# Refining a minibinder against an Okeania NYN domain protein

The target is an NYN domain-containing protein, possibly just one domain of it, from an unclassified Okeania.

Target sequence: MKSKVFSISLYWDYQNVRINNSFNPYFARYVQTFANLHGSLSSQRVYSNWREENQSNEQRLYELGFDCIDIPTTEKQSVDRKLIADCERELYSIPSTDILILITGDGDYKNLVRQWQAKGKKVIIFAHSKRANQKLLSVADEYYFVDKKLPELLEVKTRLIQMA

The starting binder has 88 residues and three helices: SKEIREIKALLKELYKALEKDKKQFEKELAEAEKGGGEEDKIEIKSLKQEIKQAKETMELAKELGRKGKGNIKVLKENIQIVKKLNAQ

Computed backbone of the complex, before any changes:
């Protein structure tokens, strides 16, 4: 009997966790590699009001294969509401996803995490350590910080794996 | 061959640089474990993850070194990344 390849969906709340030079310019590439080490990355969506963001960063994400989901409004919490709705809809889809990667530290995602876990799914959080909600982190199956030395270590590991 | 010897030497150097990082993270973990605040709990979790990844990366470097597999340019770049972490 063949080993199952886990299906992975990635949802990124860009307004909560932005690419910038202060933590790791390689994070987007790293998280794709991380997902593919755990299974098959089948969906990778990044949400923002992209007109309000640095357009070169949107282009970079697009070139890496992210689906940049544009929420063209300044209404508070509009981005996280759209992300949560999409993620909830996916939870009940066929074929179902095995692993959810959420890139956010916002506590408003706690109920979404519990919904996926109640369906037997694994949830992995990537967050900024200084802004991460503790209750969100406490319910995650795994969590990692985008602003620590971990991204650099994982880049080195990724390059070694590619040599193997 | 000369190329394989260089690859093995670079992987040994990378292993040693990662080991230095791991030991520094372990020292920082021991210090963080003396604290009891919520910020210390976050630091402890981050350090444990960093130690784990350093250990796993060290094992990969060791296996590639045993086999003589690698790319000299990429290994040199990796060494610079890891040594930059040490300089902090």
């Amino acid at each position: 009997m063949k080993s199952k390849v886990f299906s992975i969906s990635l949802y990124w709340d860009y307004q909560n966790v932005r690419i910038n030079n202060s933590f790791n310019p390689y994070f987007a590439r790293y998280v794709q590699t991380f997902a593919n080490l755990h299974g098959s990355l089948s969906s990778q969506r990044v949400y923002s009001n992209w007109r309000e963001e640095n357009q070169s960063n949107e282009q970079r994400l697009y070139e890496l294969g992210f689906d940049c989901i544009d929420i063209p409004t300044t209404e508070k919490q509009s981005v996280d509401r759209k992300l949560i709705a999409d993620c909830e809809r996916e939870l009940y889809s066929i074929p179902s996803t095995d692993i959810l990667i959420l890139i956010t530290g916002d506590g408003d995602y706690k109920n979404l995490v519990r919904q996926w876990q109640a369906k037997g799914k694994k949830v992995i959080i990537f967050a900024h350590s200084k802004r991460a909600n503790q209750k969100l982190l406490s319910v995650a199956d795994e969590y990692y910080f985008v602003d620590k030395k971990l991204p650099e270590l994982l880049e080195v590991k990724t390059r070694l794996i590619q040599m193997a | 061959s000369k190329e394989i010897r260089e690859i093995k030497a670079l992987l040994k150097e990378l292993y040693k640089a990662l080991e230095k990082d791991k030991k520094q993270f372990e020292k920082e973990l021991a210090e963080a474990e003396k604290g009891g605040g919520e910020e210390d709990k976050i630091e402890i979790k981050s350090l444990k993850q960093e130690i784990k990844q350093a250990k796993e990366t060290m094992e990969l470097a060791k296996e590639l070194g045993r086999k003589g597999k690698g790319n000299i340019k990429v290994l040199k770049e990796n060494i610079q990344i890891v040594k930059k972490l040490n300089a902090q």

The site lies mainly near the target's C-terminus: a strand carrying Y143 to F145, a loop with K148, and a helix from K149 to M163 that mixes hydrophobic and charged side chains.

Every structure and binding change here is computed, with nothing measured in the lab. Each round makes swaps in the incumbent, the best binder so far. Swaps arrive together, so an outcome belongs to the whole set.

## Round 1: E39D, K45R, E56N

Problem: Does this variant gain or lose affinity relative to the starting design?

Solution: It is predicted to lose affinity, and its placement becomes uncertain. Binder E39 has no steady contact to lose, but K45 lies against target Y143 and E56 forms a salt bridge with target K157. Neutral asparagine cannot keep that charge pairing, which may contribute. The starting design remains the incumbent.

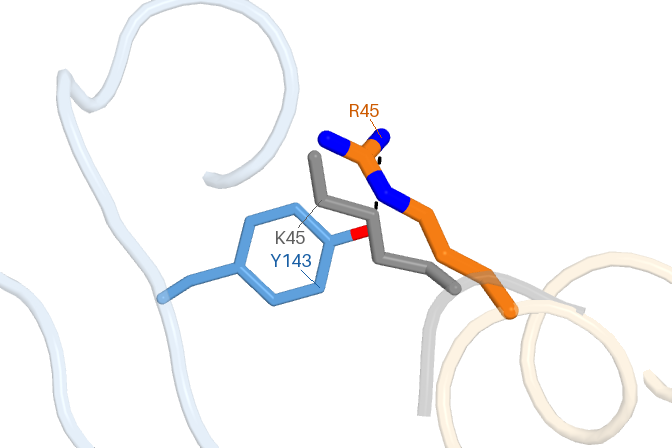
K45R beside target Y143, with the old side chain gray, the new one orange and target residues blue. Here and below, any dashes link polar atoms that lie close in one sampled model; the text counts only contacts that most of the models share.

## Round 2: D21L, S46N, A54V

Problem: What do these swaps do to affinity?

Solution: They raise predicted affinity. Binder positions 21 and 54 previously lack steady contacts; now V54 rests against target L153 and L21 grazes it, plausibly giving that leucine better hydrophobic cover. N46 keeps serine's contact with target F145 and adds K148. Elsewhere, binder K84 gains a salt bridge to target E152. This becomes the incumbent.

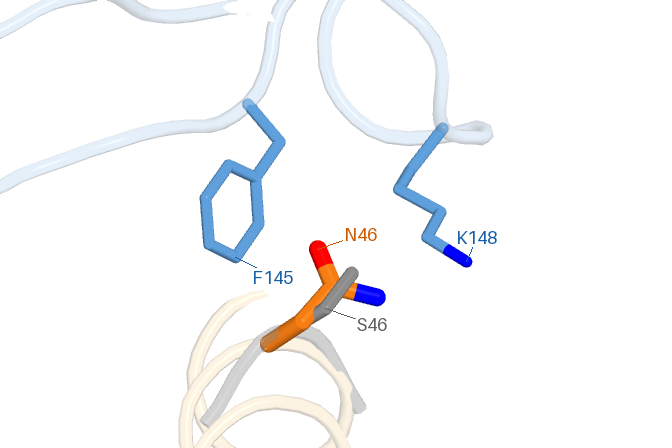
S46N with target F145 and K148.

## Round 3: K45R, E50K, L85F

Problem: Is binding preserved in this variant?

Solution: No, predicted binding is reduced. Binder R45 adds a hydrogen bond to target Y143, and F85 reaches L153 but loses a backbone hydrogen bond to K149. K50 trades glutamate's hydrogen bonds to the target backbone at K149 and L150 for one at K148. A positive charge may sit poorly among these lysines. The K84 salt bridge also disappears. The incumbent stays.

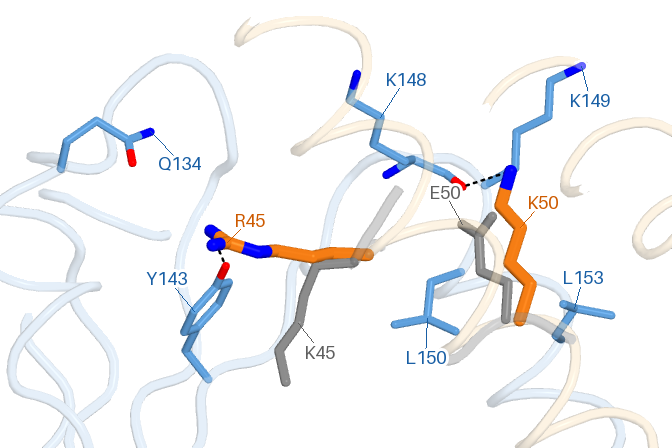
E50K and K45R with target Y143, K148, K149, L150 and L153.

## Round 4: E38N, I81V, L85F

Problem: What is the binding outcome here?

Solution: A predicted reduction. Binder N38 loses glutamate's contact with target Q134, while the shorter V81 keeps target V156 but no longer reaches Y26. F85 again gains L153 and gives up the hydrogen bond to K149. Thinner packing may explain the loss, and the swaps are dropped.

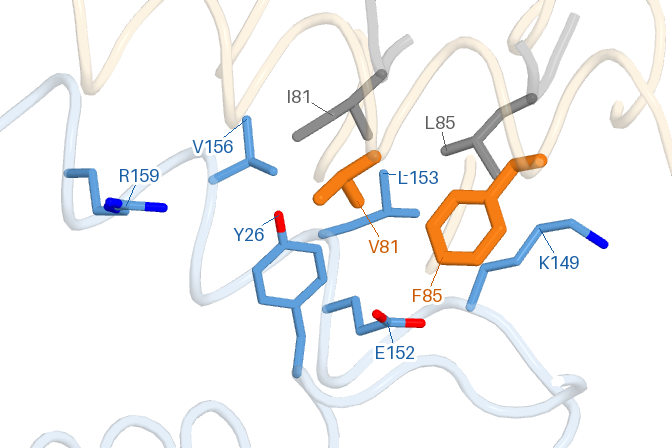
L85F and I81V with target Y26, K149, E152, L153 and V156.

## Round 5: K16A, A17L, F25L

Problem: Is affinity gained or lost against the incumbent?

Solution: It is gained, in the prediction. Binder positions 16 and 17 have no steady target contact before or after. F25 lies against target K149 and L153, whereas L25 only brushes K149. Binder L21 and E50 now nestle against K149, but the contacts do not clearly explain the gain. All three swaps carry forward.

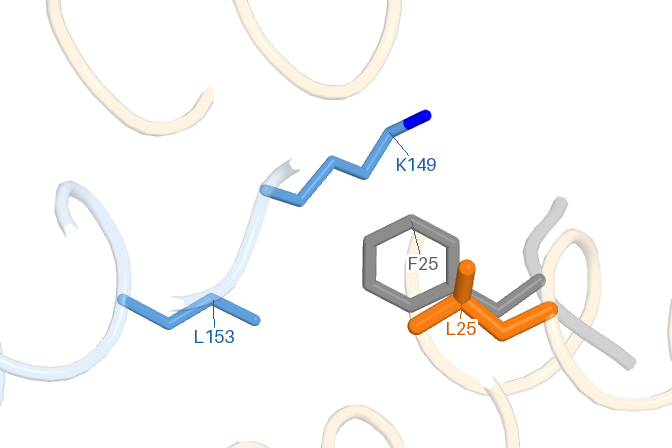
F25L with target K149 and L153.

## Round 6: A61V, I81L

Problem: How does affinity respond to this pair?

Solution: Predicted affinity is about unchanged. Binder V61, like alanine, only skims target L160. L81 keeps target Y26 and V156 but lets go of E152. Elsewhere, binder N78 gains a hydrogen bond to the target backbone at V156, while Q53 loses one to K157. Such changes may cancel, and the incumbent stays.

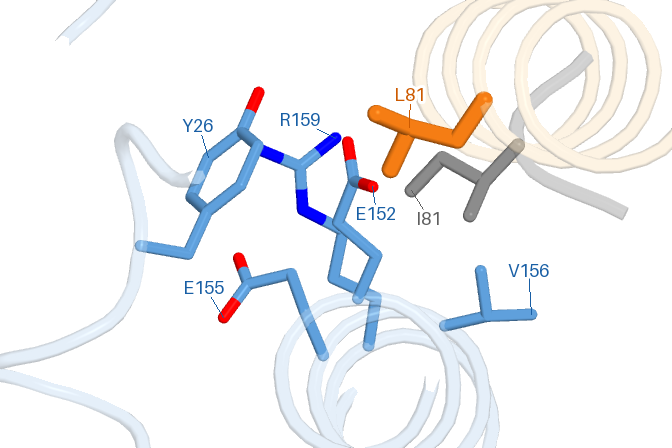
I81L with target Y26, E152 and V156.

## Round 7: E39K, L75S

Problem: Does binding survive these swaps?

Solution: It is predicted to survive and improve. Binder position 39 just grazes target Q134 with either charge. L75 rests on target M163, which the small, polar S75 hardly reaches, and binder Q53 gains contact with target L153. The contacts offer little explanation, though leucine at 75 appears dispensable. This is the new incumbent.

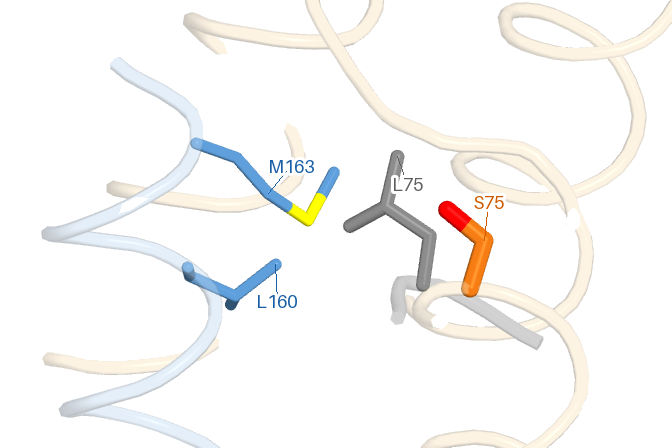
L75S with target L160 and M163.

## Round 8: L11F, L21I, E77K

Problem: What outcome follows for binding?

Solution: A large predicted reduction, with no reliable binding position. In the incumbent, L11 skims target L160 and M163, L21 lies against K149, and E77 pairs with R159. Lysine at 77 would replace that attraction with repulsion, although the extra bulk at 11 or branching at 21 could also matter. The incumbent stays.

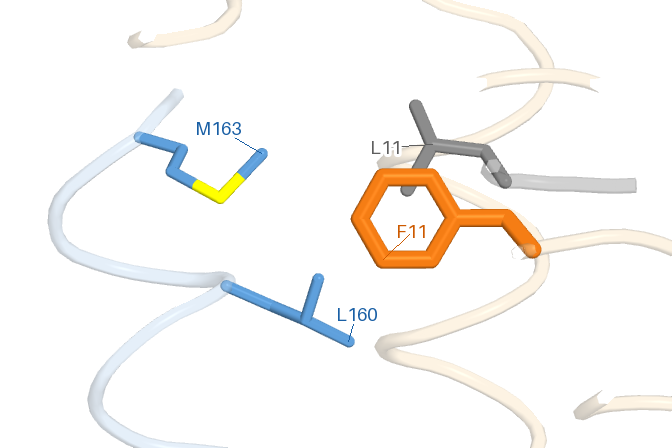
L11F laid onto the earlier design's pose, with target L160 and M163.

## Round 9: I42R, K45R, E77K

Problem: Does this variant gain affinity or lose it?

Solution: It is predicted to lose heavily, and no dependable complex emerges. Binder I42 sits against target Q134, Y143 and F145, a largely aromatic patch that may suit isoleucine better than charged arginine. R45 alters the contact with Y143, and K77 again removes the partner of target R159. Nothing carries forward.

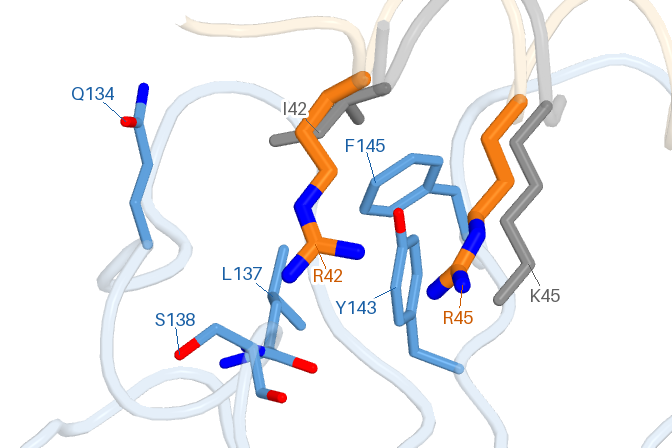
I42R and K45R laid onto the earlier design's pose, with target Q134, Y143 and F145.

## Round 10: Q49R, E56K, L60E

Problem: What effect do these swaps have on affinity?

Solution: They sharply reduce predicted affinity, leaving the binder's position unresolved. In the incumbent, Q49 lies against target Y144 and L150, E56 pairs with K157, and L60 covers K157, L160 and I161. Reversing the charge at 56 and putting an acid against hydrophobic side chains could each be costly. The incumbent stays.

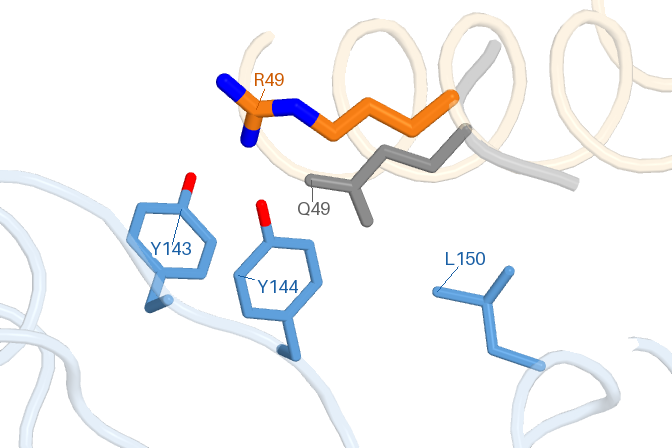
Q49R laid onto the earlier design's pose, with target Y143, Y144 and L150.

## Round 11: E43H, L64F, I81K

Problem: Is binding maintained here?

Solution: No, predicted binding falls steeply, and the docking is unreliable. Histidine removes the acid that pairs with target K148. F64 adds bulk where leucine meets target L160, M163 and A164. K81 brings charge to target Y26 and V156, perhaps a poor match despite nearby E152. The swaps are dropped.

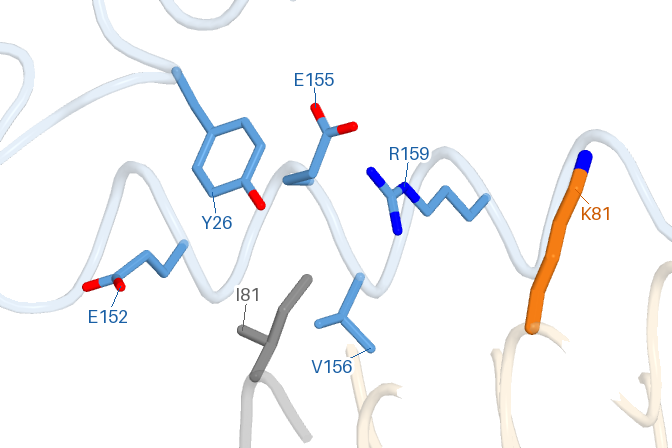
I81K laid onto the earlier design's pose, with target Y26, E152 and V156.

## Round 12: K39R, E50N

Problem: What is the result for binding?

Solution: A large predicted reduction. Binder R39, replacing a lysine that grazes target Q134, gains a hydrogen bond to the target backbone at S129. N50 keeps only target L153, losing L150 and K149, including the backbone hydrogen bond. As in round 3, glutamate's reach and charge seem to matter at this helix start, where backbone NH groups are exposed. The incumbent stays.

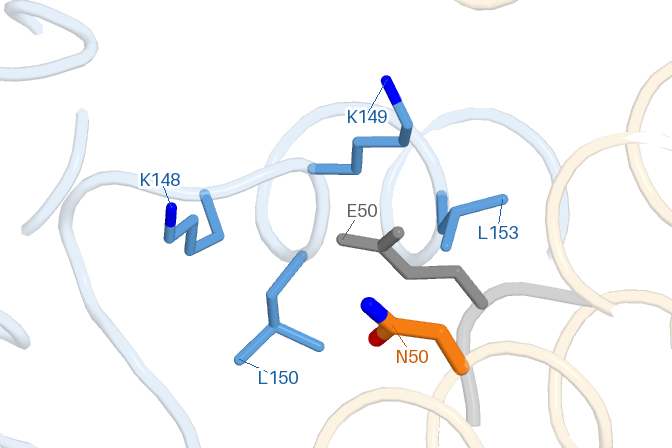
E50N with target K148, K149, L150 and L153.

## Round 13: L25I, A61F

Problem: Does affinity rise or fall with this pair?

Solution: Predicted affinity falls sharply, with no trustworthy arrangement of the chains. I25 changes the shape of a side chain resting on target K149. Binder position 61, which skims target L160, accepts valine in round 6, so phenylalanine may simply be too large. Neither swap is kept.

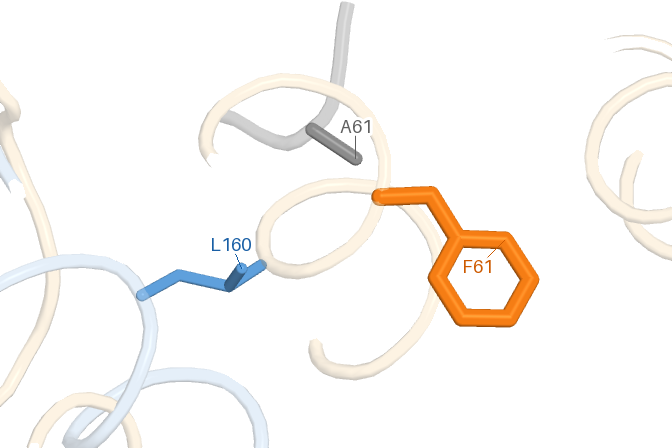
A61F laid onto the earlier design's pose, with target L160.

## Round 14: N71E, K84F

Problem: What do these two do to affinity?

Solution: They greatly reduce it in the prediction, which cannot place the binder reliably. N71, in a binder loop, only brushes target M163. K84 forms a salt bridge with target E152 that phenylalanine cannot make, so this swap is the likelier cause. The incumbent stays.

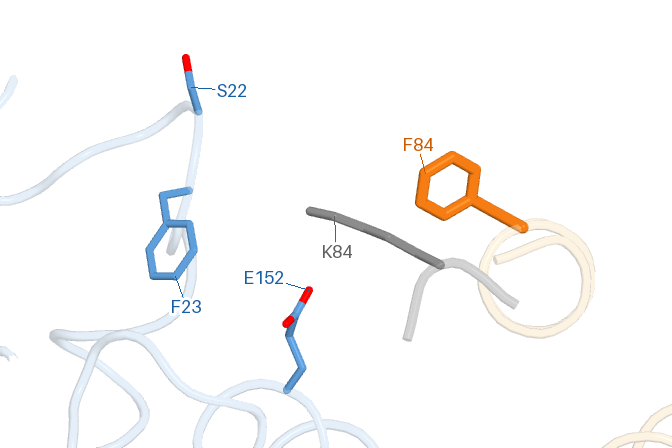
K84F laid onto the earlier design's pose, with target S22, F23 and E152.

## Round 15: E38G, Q49L, E56P

Problem: Is binding retained in this variant?

Solution: No, it is predicted to be far weaker, with the binder's placement in doubt. Binder E38 only grazes target Q134, Q49 lies against Y144 and L150, and E56 pairs with K157. Besides removing that salt bridge, the swaps put glycine and proline in the second helix, which may destabilize it. The incumbent stays.

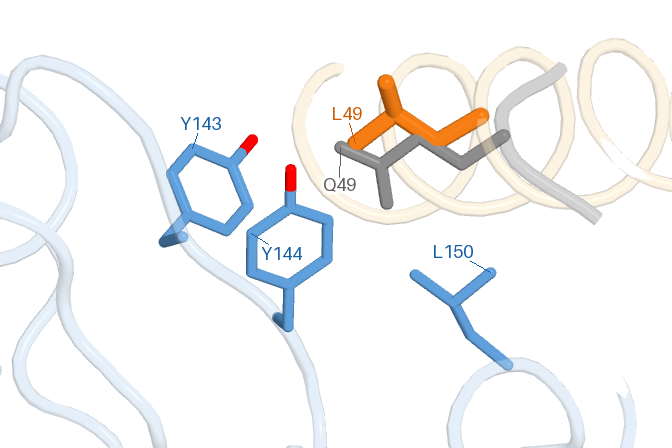
Q49L with target Y143, Y144 and L150.

## What the target wants

The best design comes from round 7 and carries K16A, A17L, D21L, F25L, E39K, S46N, A54V and L75S. Its predicted binding is far better than the start's, with a confidently modelled interface.

Final sequence: SKEIREIKALLKELYALLEKLKKQLEKELAEAEKGGGEKDKIEIKNLKQEIKQVKETMELAKELGRKGKGNIKVSKENIQIVKKLNAQ

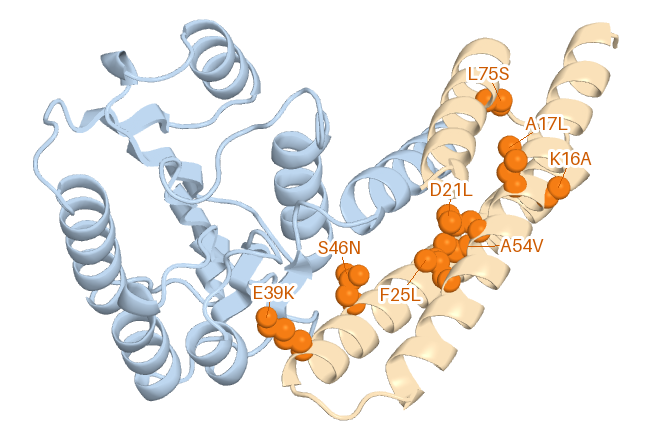
The final complex, with the target pale blue, the binder pale orange and side chains that differ from the start as orange spheres.

The predictions favor aliphatic side chains along the target's helix: binder L21, L25 and L85 at K149, V54 at L153, L14, L60 and L64 around L160, and isoleucine or leucine at 81 against Y26 and V156. Binder I42, K45, N46 and Q49 cover the aromatic strand.

They also favor complementary charges. Binder E43, E56 and E77 pair with target K148, K157 and R159, binder K84 pairs with target E152, and binder E50 accepts a hydrogen bond from the target backbone at K149.

Although no swap is tested alone, the predictions argue against removing those charges, adding charge at 42, 60 or 81, introducing phenylalanine at 11, 61, 64 or 85, or placing helix breakers in the second helix.